Client: The target is an ATPase from Alphaproteobacteria, possibly just one domain of it.

Target sequence: MTKPQQVYVTYIQTDIDSLWAALTEPDETVNYFFGTKLVSGMKKGDKISFDMEDGNATIQGEVLENTPKSKFAYTFRGNKINDDSDQREPHSRVTYELEETENAVKFTLIHDEFEDENITFASVSGGWPIVLSGLKTYLETGKSLNM

Starting antibody Fv: VH: QVQLVQSGAEVKKPGASVKVSCKASGYTFIKHGMSWVRQAPGQGLEWMGVIFFFVPPDYAQKLQGRVTMTTDTSTSTAYMELRSLRSDDTAVYYCARYRKRSLDVWGQGTTVTVSS VL: DIQMTQSPSSLSASVGDRVTITCRASEDISNYLSWYQQKPGKAPKLLIYAADTLQTGVPSRFSGSGSGTDFTLTISSLQPEDFATYYCQQGKSPLTFGQGTKLEIK

Backbone model:
């Protein structure tokens, strides 16, 4: 039985330093990641979250790997405002892979370790294309993609 | 500017389902949550849940299992479906934009009447 | 769930009066407190968020104060259009509303 996964590959007209900064710096993620700010110590084992402007996290997890300008991975679970129950789904895993090409950066996003094709799997399948389009737009034009 | 426009009134029988729509305009739809609140006749406000884009909805525990909240980003529309309707589900149902831990813009309301 | 208790349940006042409505949370909610006005047949309208911050377009006669568990909405000089029901709402955890305060103009 193969666990569900999603794989997205895009080529971005940018340099690797700029892509890495956009993926890992709090003041950058707000421009393409639904207005949320990445909050983390960024070391393996540190907590990571994507926070709304009021500090309320929408996504929470733990950093699994940080190889600068090459690979970044973290665990992923939607944060609930109203969750005192133990009925939360297990964490899934998000992996960013960066590879320089002659004139662009190849960016691969892998979201795997889903227990099944649950509601989170469905939610991110609609969301990742928007995030990735926003990231590409931001890096290539300096402007946020508005939807 | 910012506007939330809801679908029209519904009359339902016990056991049926209702799905209310809420079309948003004037802001970046995916950057804010959408909450649903209902008000039974002569009663106060009851929070039903919130949906943020990209993560599963968060429902009021009382309604867990009977409510489904969804969005359609291509039309900037939020939906709330309440199943297995009972007479005490008779209420005005509001959508409201969730921002800064508050509900800063409200739809006009949708009256749902559940009667035999 | 965090319970919100408003006081009084109703009150009557005259145009020009200073009116206060209180809201008490069952636990510390920091400043995550909002106030709403609702007129008959209409949707609620946000007046104040973060305990004391006036929403855009709301008249300056409305003000909020408090933190922790005790909060107050004040109308400094009551106007005829202020006849309505007022609700508080906490935003620390699953949103909950007070039971409402009906303000009647004498």
């Amino acid at each position: 039985m193969t666990k569900p996964q999603q794989v997205y590959v895009t080529y971005i007209q940018t340099d690797i330093d700029s892509l890495w900064a956009a993926l890992t710096e709090p003041d950058e993620t707000v421009n393409y990641f639904f207005g949320t700010k990445l909050v983390s110590g960024m070391k393996k084992g540190d907590k990571i979250s994507f926070d709304m402007e009021d500090g309320n996290a929408t996504i929470q997890g733990e950093v699994l790997e940080n190889t600068p300008k090459s690979k970044f991975a973290y665990t992923f679970r939607g944060n609930k405002i109203n969750d005192d129950s133990d009925q939360r789904e297990p964490h899934s895993r998000v992996t960013y892979e960066l590879e320089e090409t002659e004139n662009a950066v190849k960016f691969t996003l892998i979201h795997d370790e889903f227990e099944d094709e649950n509601i989170t799997f469905a939610s991110v399948s609609g969301g990742w294309p928007i995030v990735l389009s926003g990231l590409k737009t931001y890096l290539e034009t300096g402007k946020s993609l508005n939807m | 500017q910012v506007q939330l426009v809801q679908s029209g009134a519904e009359v339902k029988k016990p056991g049926a389902s209702v799905k209310v729509s809420c079309k948003a305009s004037g802001y970046t739809f995916i950057k804010h949550g959408m909450s649903w609140v209902r008000q039974a006749p002569g009663q106060g406000l009851e929070w039903m849940g919130v949906i943020f884009f990209f993560v599963p909805p968060d429902y009021a525990q009382k309604l867990q299992g009977r409510v489904t909240m969804t969005t359609d980003t291509s039309t900037s529309t939020a939906y709330m479906e309440l199943r297995s309707l009972r007479s005490d589900d008779t209420a005005v149902y509001y959508c409201a934009r969730y921002r800064k831990r508050s509900l800063d813009v409200w739809g006009q309301g949708t009256t749902v009447t559940v009667s035999s | 769930d965090i319970q919100m208790t408003q006081s009084p349940s109703s009150l009557s006042a005259s145009v020009g009066d200073r009116v206060t409505i209180t809201c008490r949370a069952s636990e510390d909610i920091s400043n995550y407190l909002s106030w709403y006005q609702q007129k008959p047949g209409k949707a609620p309208k946000l007046l104040i968020y973060a305990a004391d911050t006036l929403q855009t377009g709301v008249p300056s006669r409305f003000s909020g104060s408090g933190s922790g568990t005790d909060f107050t909405l004040t109308i400094s000089s009551l106007q005829p259009e202020d006849f309505a029901t007022y609700y508080c709402q906490q935003g620390k955890s699953p949103l909950t509303f007070g039971q409402g305060t009906k303000l009647e103009i004498k």

Consultant: Every structure and outcome here reflects a computed prediction of the interface, not a laboratory measurement.

Client: Numbering each chain sequentially, the first round makes heavy I30L and F53L. Both original residues lie against target Phe34, and heavy Ile30 also meets target Met147. What happens?

Consultant: Predicted affinity is about the same, so the starting design stays. The leucines keep those contacts, and heavy Leu30 adds target Ile130. This nonpolar patch seems to accept several side-chain shapes.

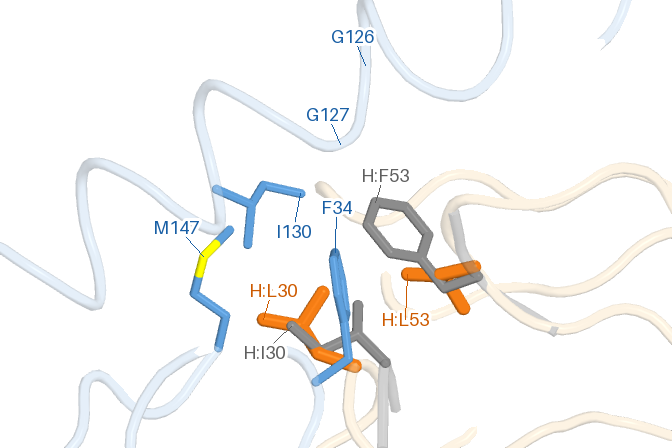
Heavy I30L and F53L near target Phe34, Ile130 and Met147, with old side chains gray, new ones orange and target residues blue. The close-ups each come from a single predicted structure, whose polar contacts are dashed; the text counts only contacts that most of the models share.

Client: What about heavy R99Y with light P94Y? The arginine forms a salt bridge with target Glu53, and the proline rests on target Asn82.

Consultant: The pair leaves predicted binding essentially unchanged and is not kept. Heavy Tyr99 hydrogen-bonds to target Glu53, while light Tyr94 touches and hydrogen-bonds to target Ile81 and Asn82. Those gains may offset the lost charge pair.

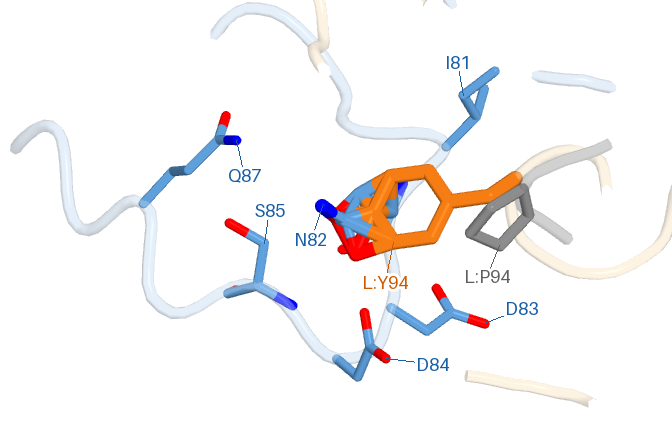
Light P94Y beside target Ile81, Asn82 and Asp83.

Client: Round three tries heavy F54P and D58G, in CDR-H2. The phenylalanine sits among target Phe33, Phe34, Ile59, Phe76, Val124, Gly127 and Trp128. The aspartate touches target Lys80 and Asn82 and hydrogen-bonds to the backbone of Ile81 and Asn82.

Consultant: Predicted affinity hardly moves, and neither substitution is retained. Heavy Pro54 reaches only target Phe34 and Thr58, and heavy Gly58 has no stable partner. These losses don't explain the tie, but the antibody binds in a different modelled pose, so the result says little about the original arrangement.

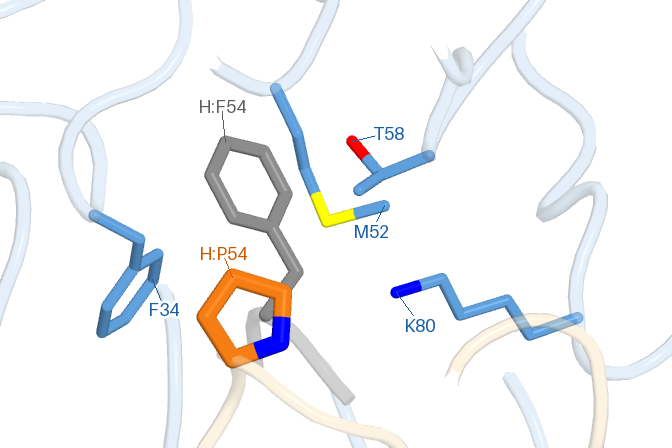
Heavy F54P near target Phe34, Met52 and Thr58, with the old binder laid onto the new pose.

Client: And heavy K31W with F54H? The lysine touches target Gly35, and the phenylalanine occupies that aromatic pocket.

Consultant: Predicted affinity is lower, so both are dropped. Heavy Trp31 spreads across target Asn31, Phe34, Gly35 and Ser144. Heavy His54 hydrogen-bonds to target Thr58 and retains Phe34 and Ile59, but loses the rest of the pocket. A polar ring probably suits this oily site poorly, though the tryptophan could also contribute.

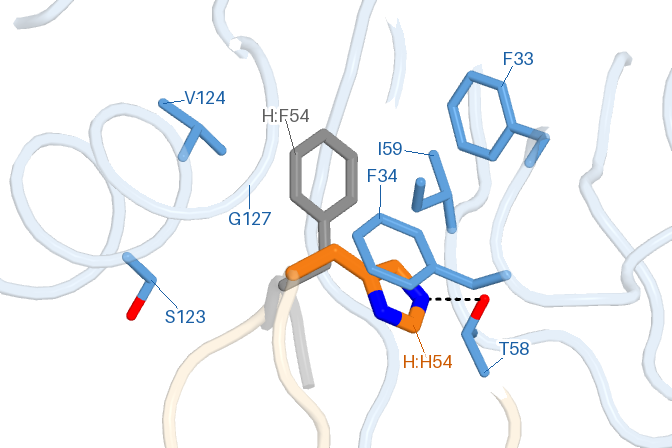
Heavy F54H among target Phe33, Phe34, Thr58 and Ile59.

Client: Next come heavy P57T and light P94G. The heavy proline only grazes target Ile119, while the light one leans on target Asn82.

Consultant: Together they are predicted to boost binding, giving a new best design so far. Heavy Thr57 just brushes target Lys80, as light Gly94 does Ile81 and Asn82. Elsewhere, heavy Ile30 gains a backbone hydrogen bond with target Met147 and heavy Val55 meets target Thr58, while heavy Pro56 leaves target Thr120. Removing rigid prolines may let the loops settle differently.

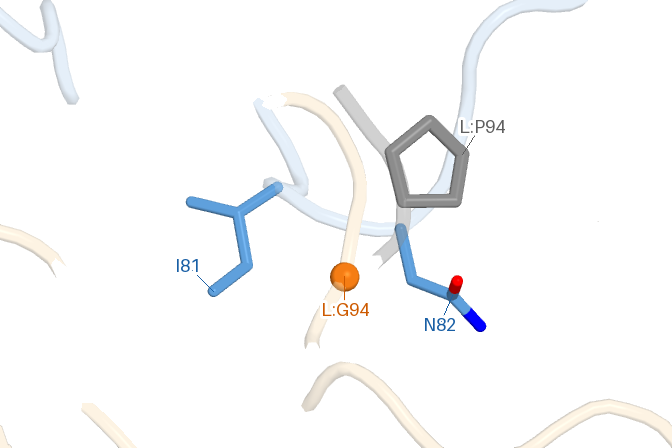
Light P94G next to target Ile81 and Asn82.

Client: From there, round six makes heavy F53E and T57P. The phenylalanine contacts target Phe34, and the threonine has only that glancing contact with target Lys80.

Consultant: Predicted affinity is higher, and both carry forward alongside light Gly94. Heavy Glu53 still lies against target Phe34. The restored heavy Pro57 makes no lasting contact, but heavy Pro56 regains target Thr120. Proline may brace its neighbor, although the two substitutions' effects can't be separated.

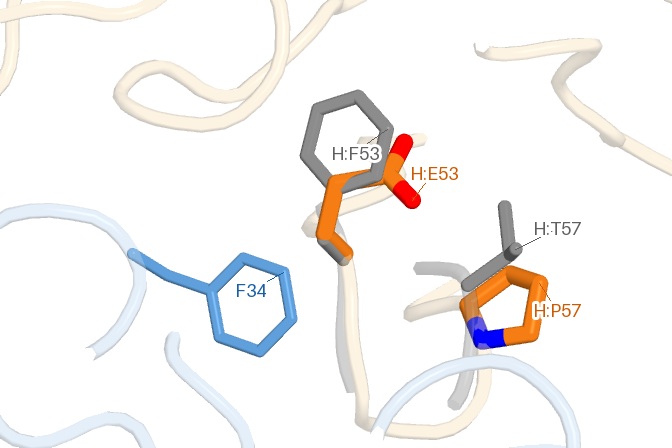
Heavy F53E and T57P, shown with target Phe34.

Client: How do heavy R101Y and light S93N fare? The arginine touches target Asp54 and Asn56, with its backbone hydrogen-bonded to Asp54. The serine skims target Ile81 through Asp84.

Consultant: They are predicted to diminish binding sharply and are discarded. Heavy Tyr101 still touches both target residues, now hydrogen-bonding to the backbone of Asn56, and light Asn93 bonds to the backbone of target Asp83. However, heavy Phe52 loses target Thr58, and heavy Lys100 stops resting on target Glu53. Removing a positive charge beside an acidic loop is a plausible cause.

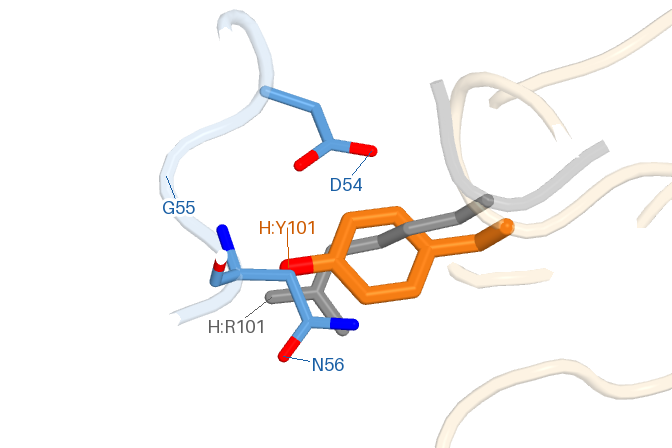
Heavy R101Y beside target Asp54, Gly55 and Asn56.

Client: Round eight pairs heavy P56D with Y98F. The proline sits on target Ile119 and Thr120, and the tyrosine on target Met52 and Ile81.

Consultant: Predicted affinity is far lower, so the best design so far stands. The variant can't be placed reliably, leaving no new contacts to interpret. A charge against a largely nonpolar helix surface could be costly, as could losing the tyrosine's hydroxyl.

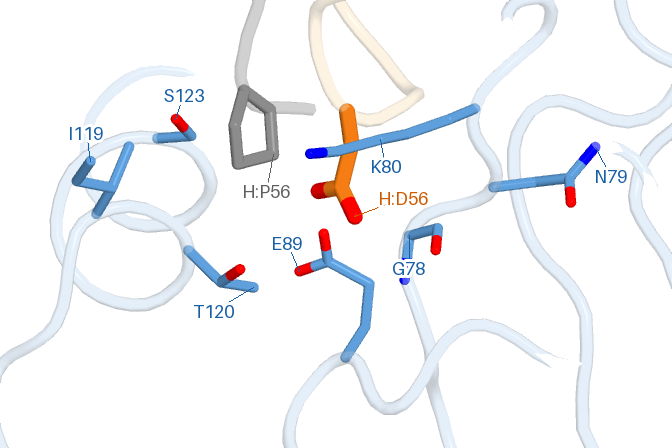
Heavy P56D near target Ile119, Thr120 and Ser123, with the variant laid onto the earlier design's pose.

Client: What about heavy Y98R and R101P? These replace the same tyrosine, on target Met52 and Ile81, and the arginine at target Asp54 and Asn56.

Consultant: Predicted affinity is much lower here too, and neither stays. Heavy Arg98 forms a salt bridge with target Asp54 and hydrogen-bonds to Ile81 and Asn82, but heavy Pro101 holds no contact. Heavy Arg99 loses its salt bridge with target Glu53, and light Gly94 loses the backbone bond it had developed with target Ile81. Proline, lacking a backbone NH, may distort CDR-H3 more than a new charge pair can repay.

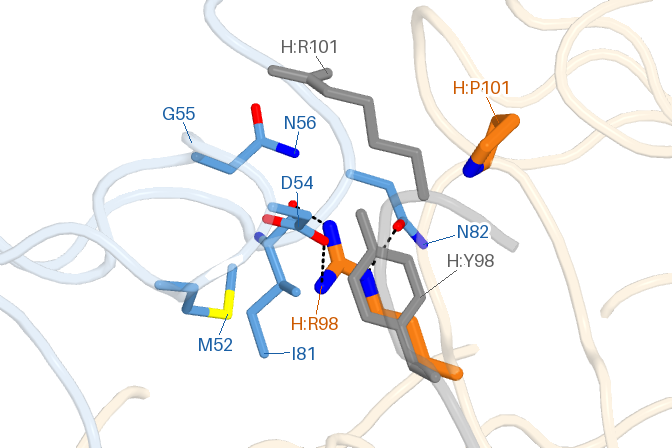
Heavy Y98R and R101P with target Met52, Asp54, Ile81 and Asn82.

Client: Round ten brings heavy F52S and light G94F. The phenylalanine lies against target Met52, Thr58 and Ile81, and the glycine makes that backbone bond with Ile81.

Consultant: This combination is predicted to diminish binding greatly and is set aside. Heavy Ser52 scarcely reaches target Ile81, and light Phe94 bonds through its backbone to target Asn82 instead. Heavy Trp47 loses its contact with that asparagine, and heavy Asp58 and Arg101 each lose a hydrogen bond. Serine likely leaves a hydrophobic gap, while the new ring may disturb its neighbors.

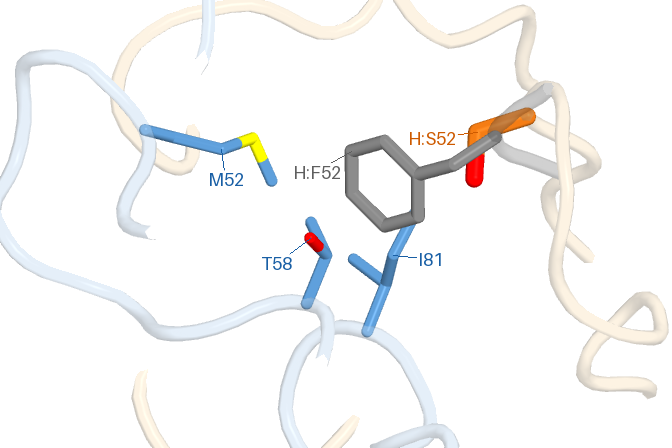
Heavy F52S facing target Met52, Thr58 and Ile81.

Client: And heavy E53F with F54L? The glutamate touches target Phe34, and the phenylalanine fills the pocket that includes target Phe33, Ile59 and Trp128.

Consultant: Predicted affinity is higher, making this the best design so far. The restored heavy Phe53 keeps target Phe34. Heavy Leu54 retains every pocket contact except target Ile59, which heavy Val55 picks up. Leucine may preserve the hydrophobic fit while giving its neighbor room, though either substitution could supply the gain.

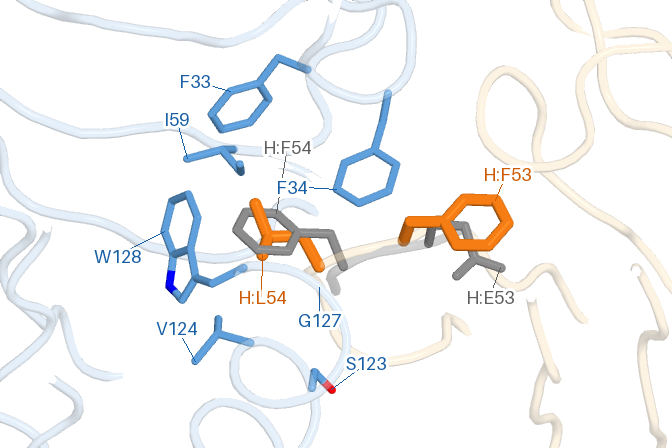
Heavy F54L and E53F among target Phe33, Phe34, Ile59 and Trp128.

Client: Round twelve makes heavy D58L and R101T. The aspartate hydrogen-bonds to the backbone of target Ile81 and Asn82, and the arginine now bonds to target Asp54 and Asn56.

Consultant: They are predicted to diminish binding, so neither is adopted. Heavy Leu58 touches target Ile81 and Asn82 without those bonds. Heavy Thr101 keeps a backbone bond to target Asp54 but loses Asn56. Heavy Lys100 gains a salt bridge with target Glu53, apparently too little to replace the missing polar contacts.

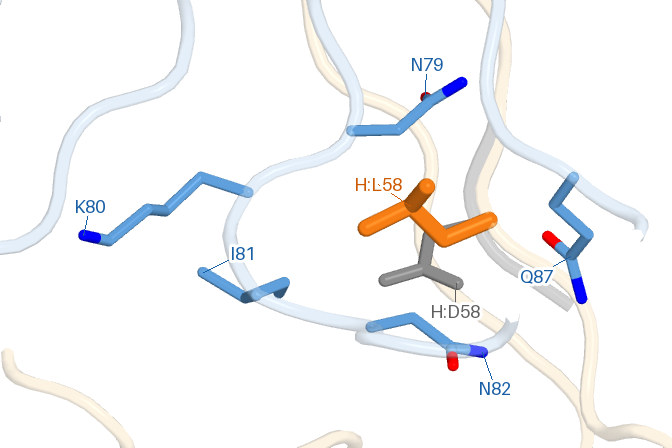
Heavy D58L alongside target Lys80, Ile81 and Asn82.

Client: What follows from heavy H32Y and light K92Y? The histidine only brushes target Glu53, and the lysine does the same with target Ile81.

Consultant: Predicted affinity stays about level, and the design is left as it was. Each tyrosine makes the same marginal contact, suggesting these positions are peripheral. Heavy Asp58 and Tyr59 each lose a contact with target Asn82, at no evident cost.

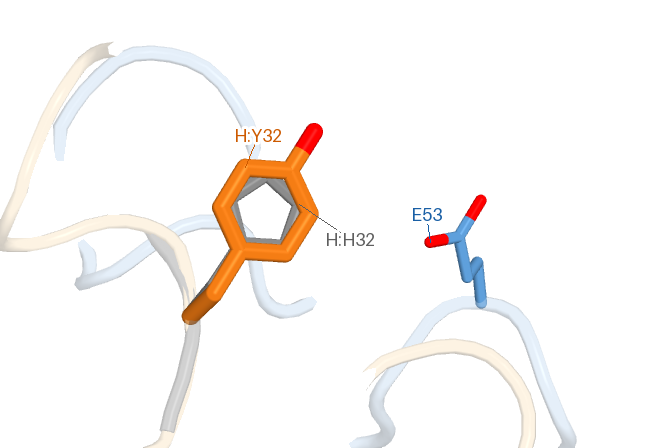
Heavy H32Y near target Glu53.

Client: How about heavy P56L and light G94Q? The proline rests on target Ile119, Thr120 and Ser123, and the glycine's backbone bonds to target Ile81.

Consultant: Predicted affinity is far lower, and both are rejected. The pose shifts, with heavy Leu56 keeping target Ile119 but moving toward Gly78, Asn79, Lys80 and Glu89. Light Gln94 has no consistent contact, and heavy Leu54 loses target Phe76 and Gly127. New hydrogen bonds to target Asn82 seemingly can't compensate for a partly unseated CDR-H2.

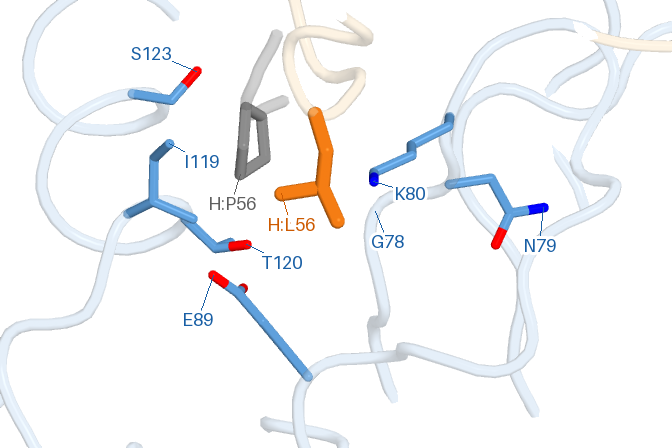
Heavy P56L amid target Gly78, Asn79, Lys80 and Ile119.

Client: Which design comes out best overall?

Consultant: The one from round eleven, whose predicted affinity is far higher than the start's, with a confidently modelled interface. Since heavy positions 53 and 57 revert, only heavy F54L and light P94G remain.

Final sequence: VH: QVQLVQSGAEVKKPGASVKVSCKASGYTFIKHGMSWVRQAPGQGLEWMGVIFFLVPPDYAQKLQGRVTMTTDTSTSTAYMELRSLRSDDTAVYYCARYRKRSLDVWGQGTTVTVSS VL: DIQMTQSPSSLSASVGDRVTITCRASEDISNYLSWYQQKPGKAPKLLIYAADTLQTGVPSRFSGSGSGTDFTLTISSLQPEDFATYYCQQGKSGLTFGQGTKLEIK

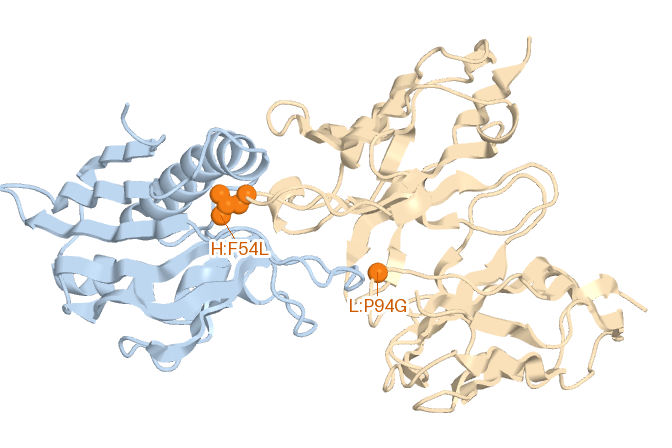
The whole final complex, with the target pale blue, the binder pale orange, and heavy F54L and light P94G as orange spheres.

Client: So what does this target want from a binder?

Consultant: The predictions favor a hydrophobic CDR-H2: heavy Leu54 in the aromatic pocket, Val55 beside it, bulky Phe52 against target Met52 and Ile81, and compact Pro56 on the helix. They also favor a positive CDR-H3 facing target Glu53 and Asp54, especially heavy Arg101, with aromatic heavy Tyr98 nearby. At target Ile81 and Asn82, they favor hydrogen bonds from heavy Asp58 and the backbone of a small light Gly94. Heavy positions 30 and 53 appear more tolerant.

They argue against a polar residue at heavy 52, histidine at heavy 54, and replacing heavy Pro56, Tyr98 or Arg101. Because substitutions come in pairs, each preference is an inference, but extra contacts repeatedly fail to rescue predicted binding once these anchors are disturbed.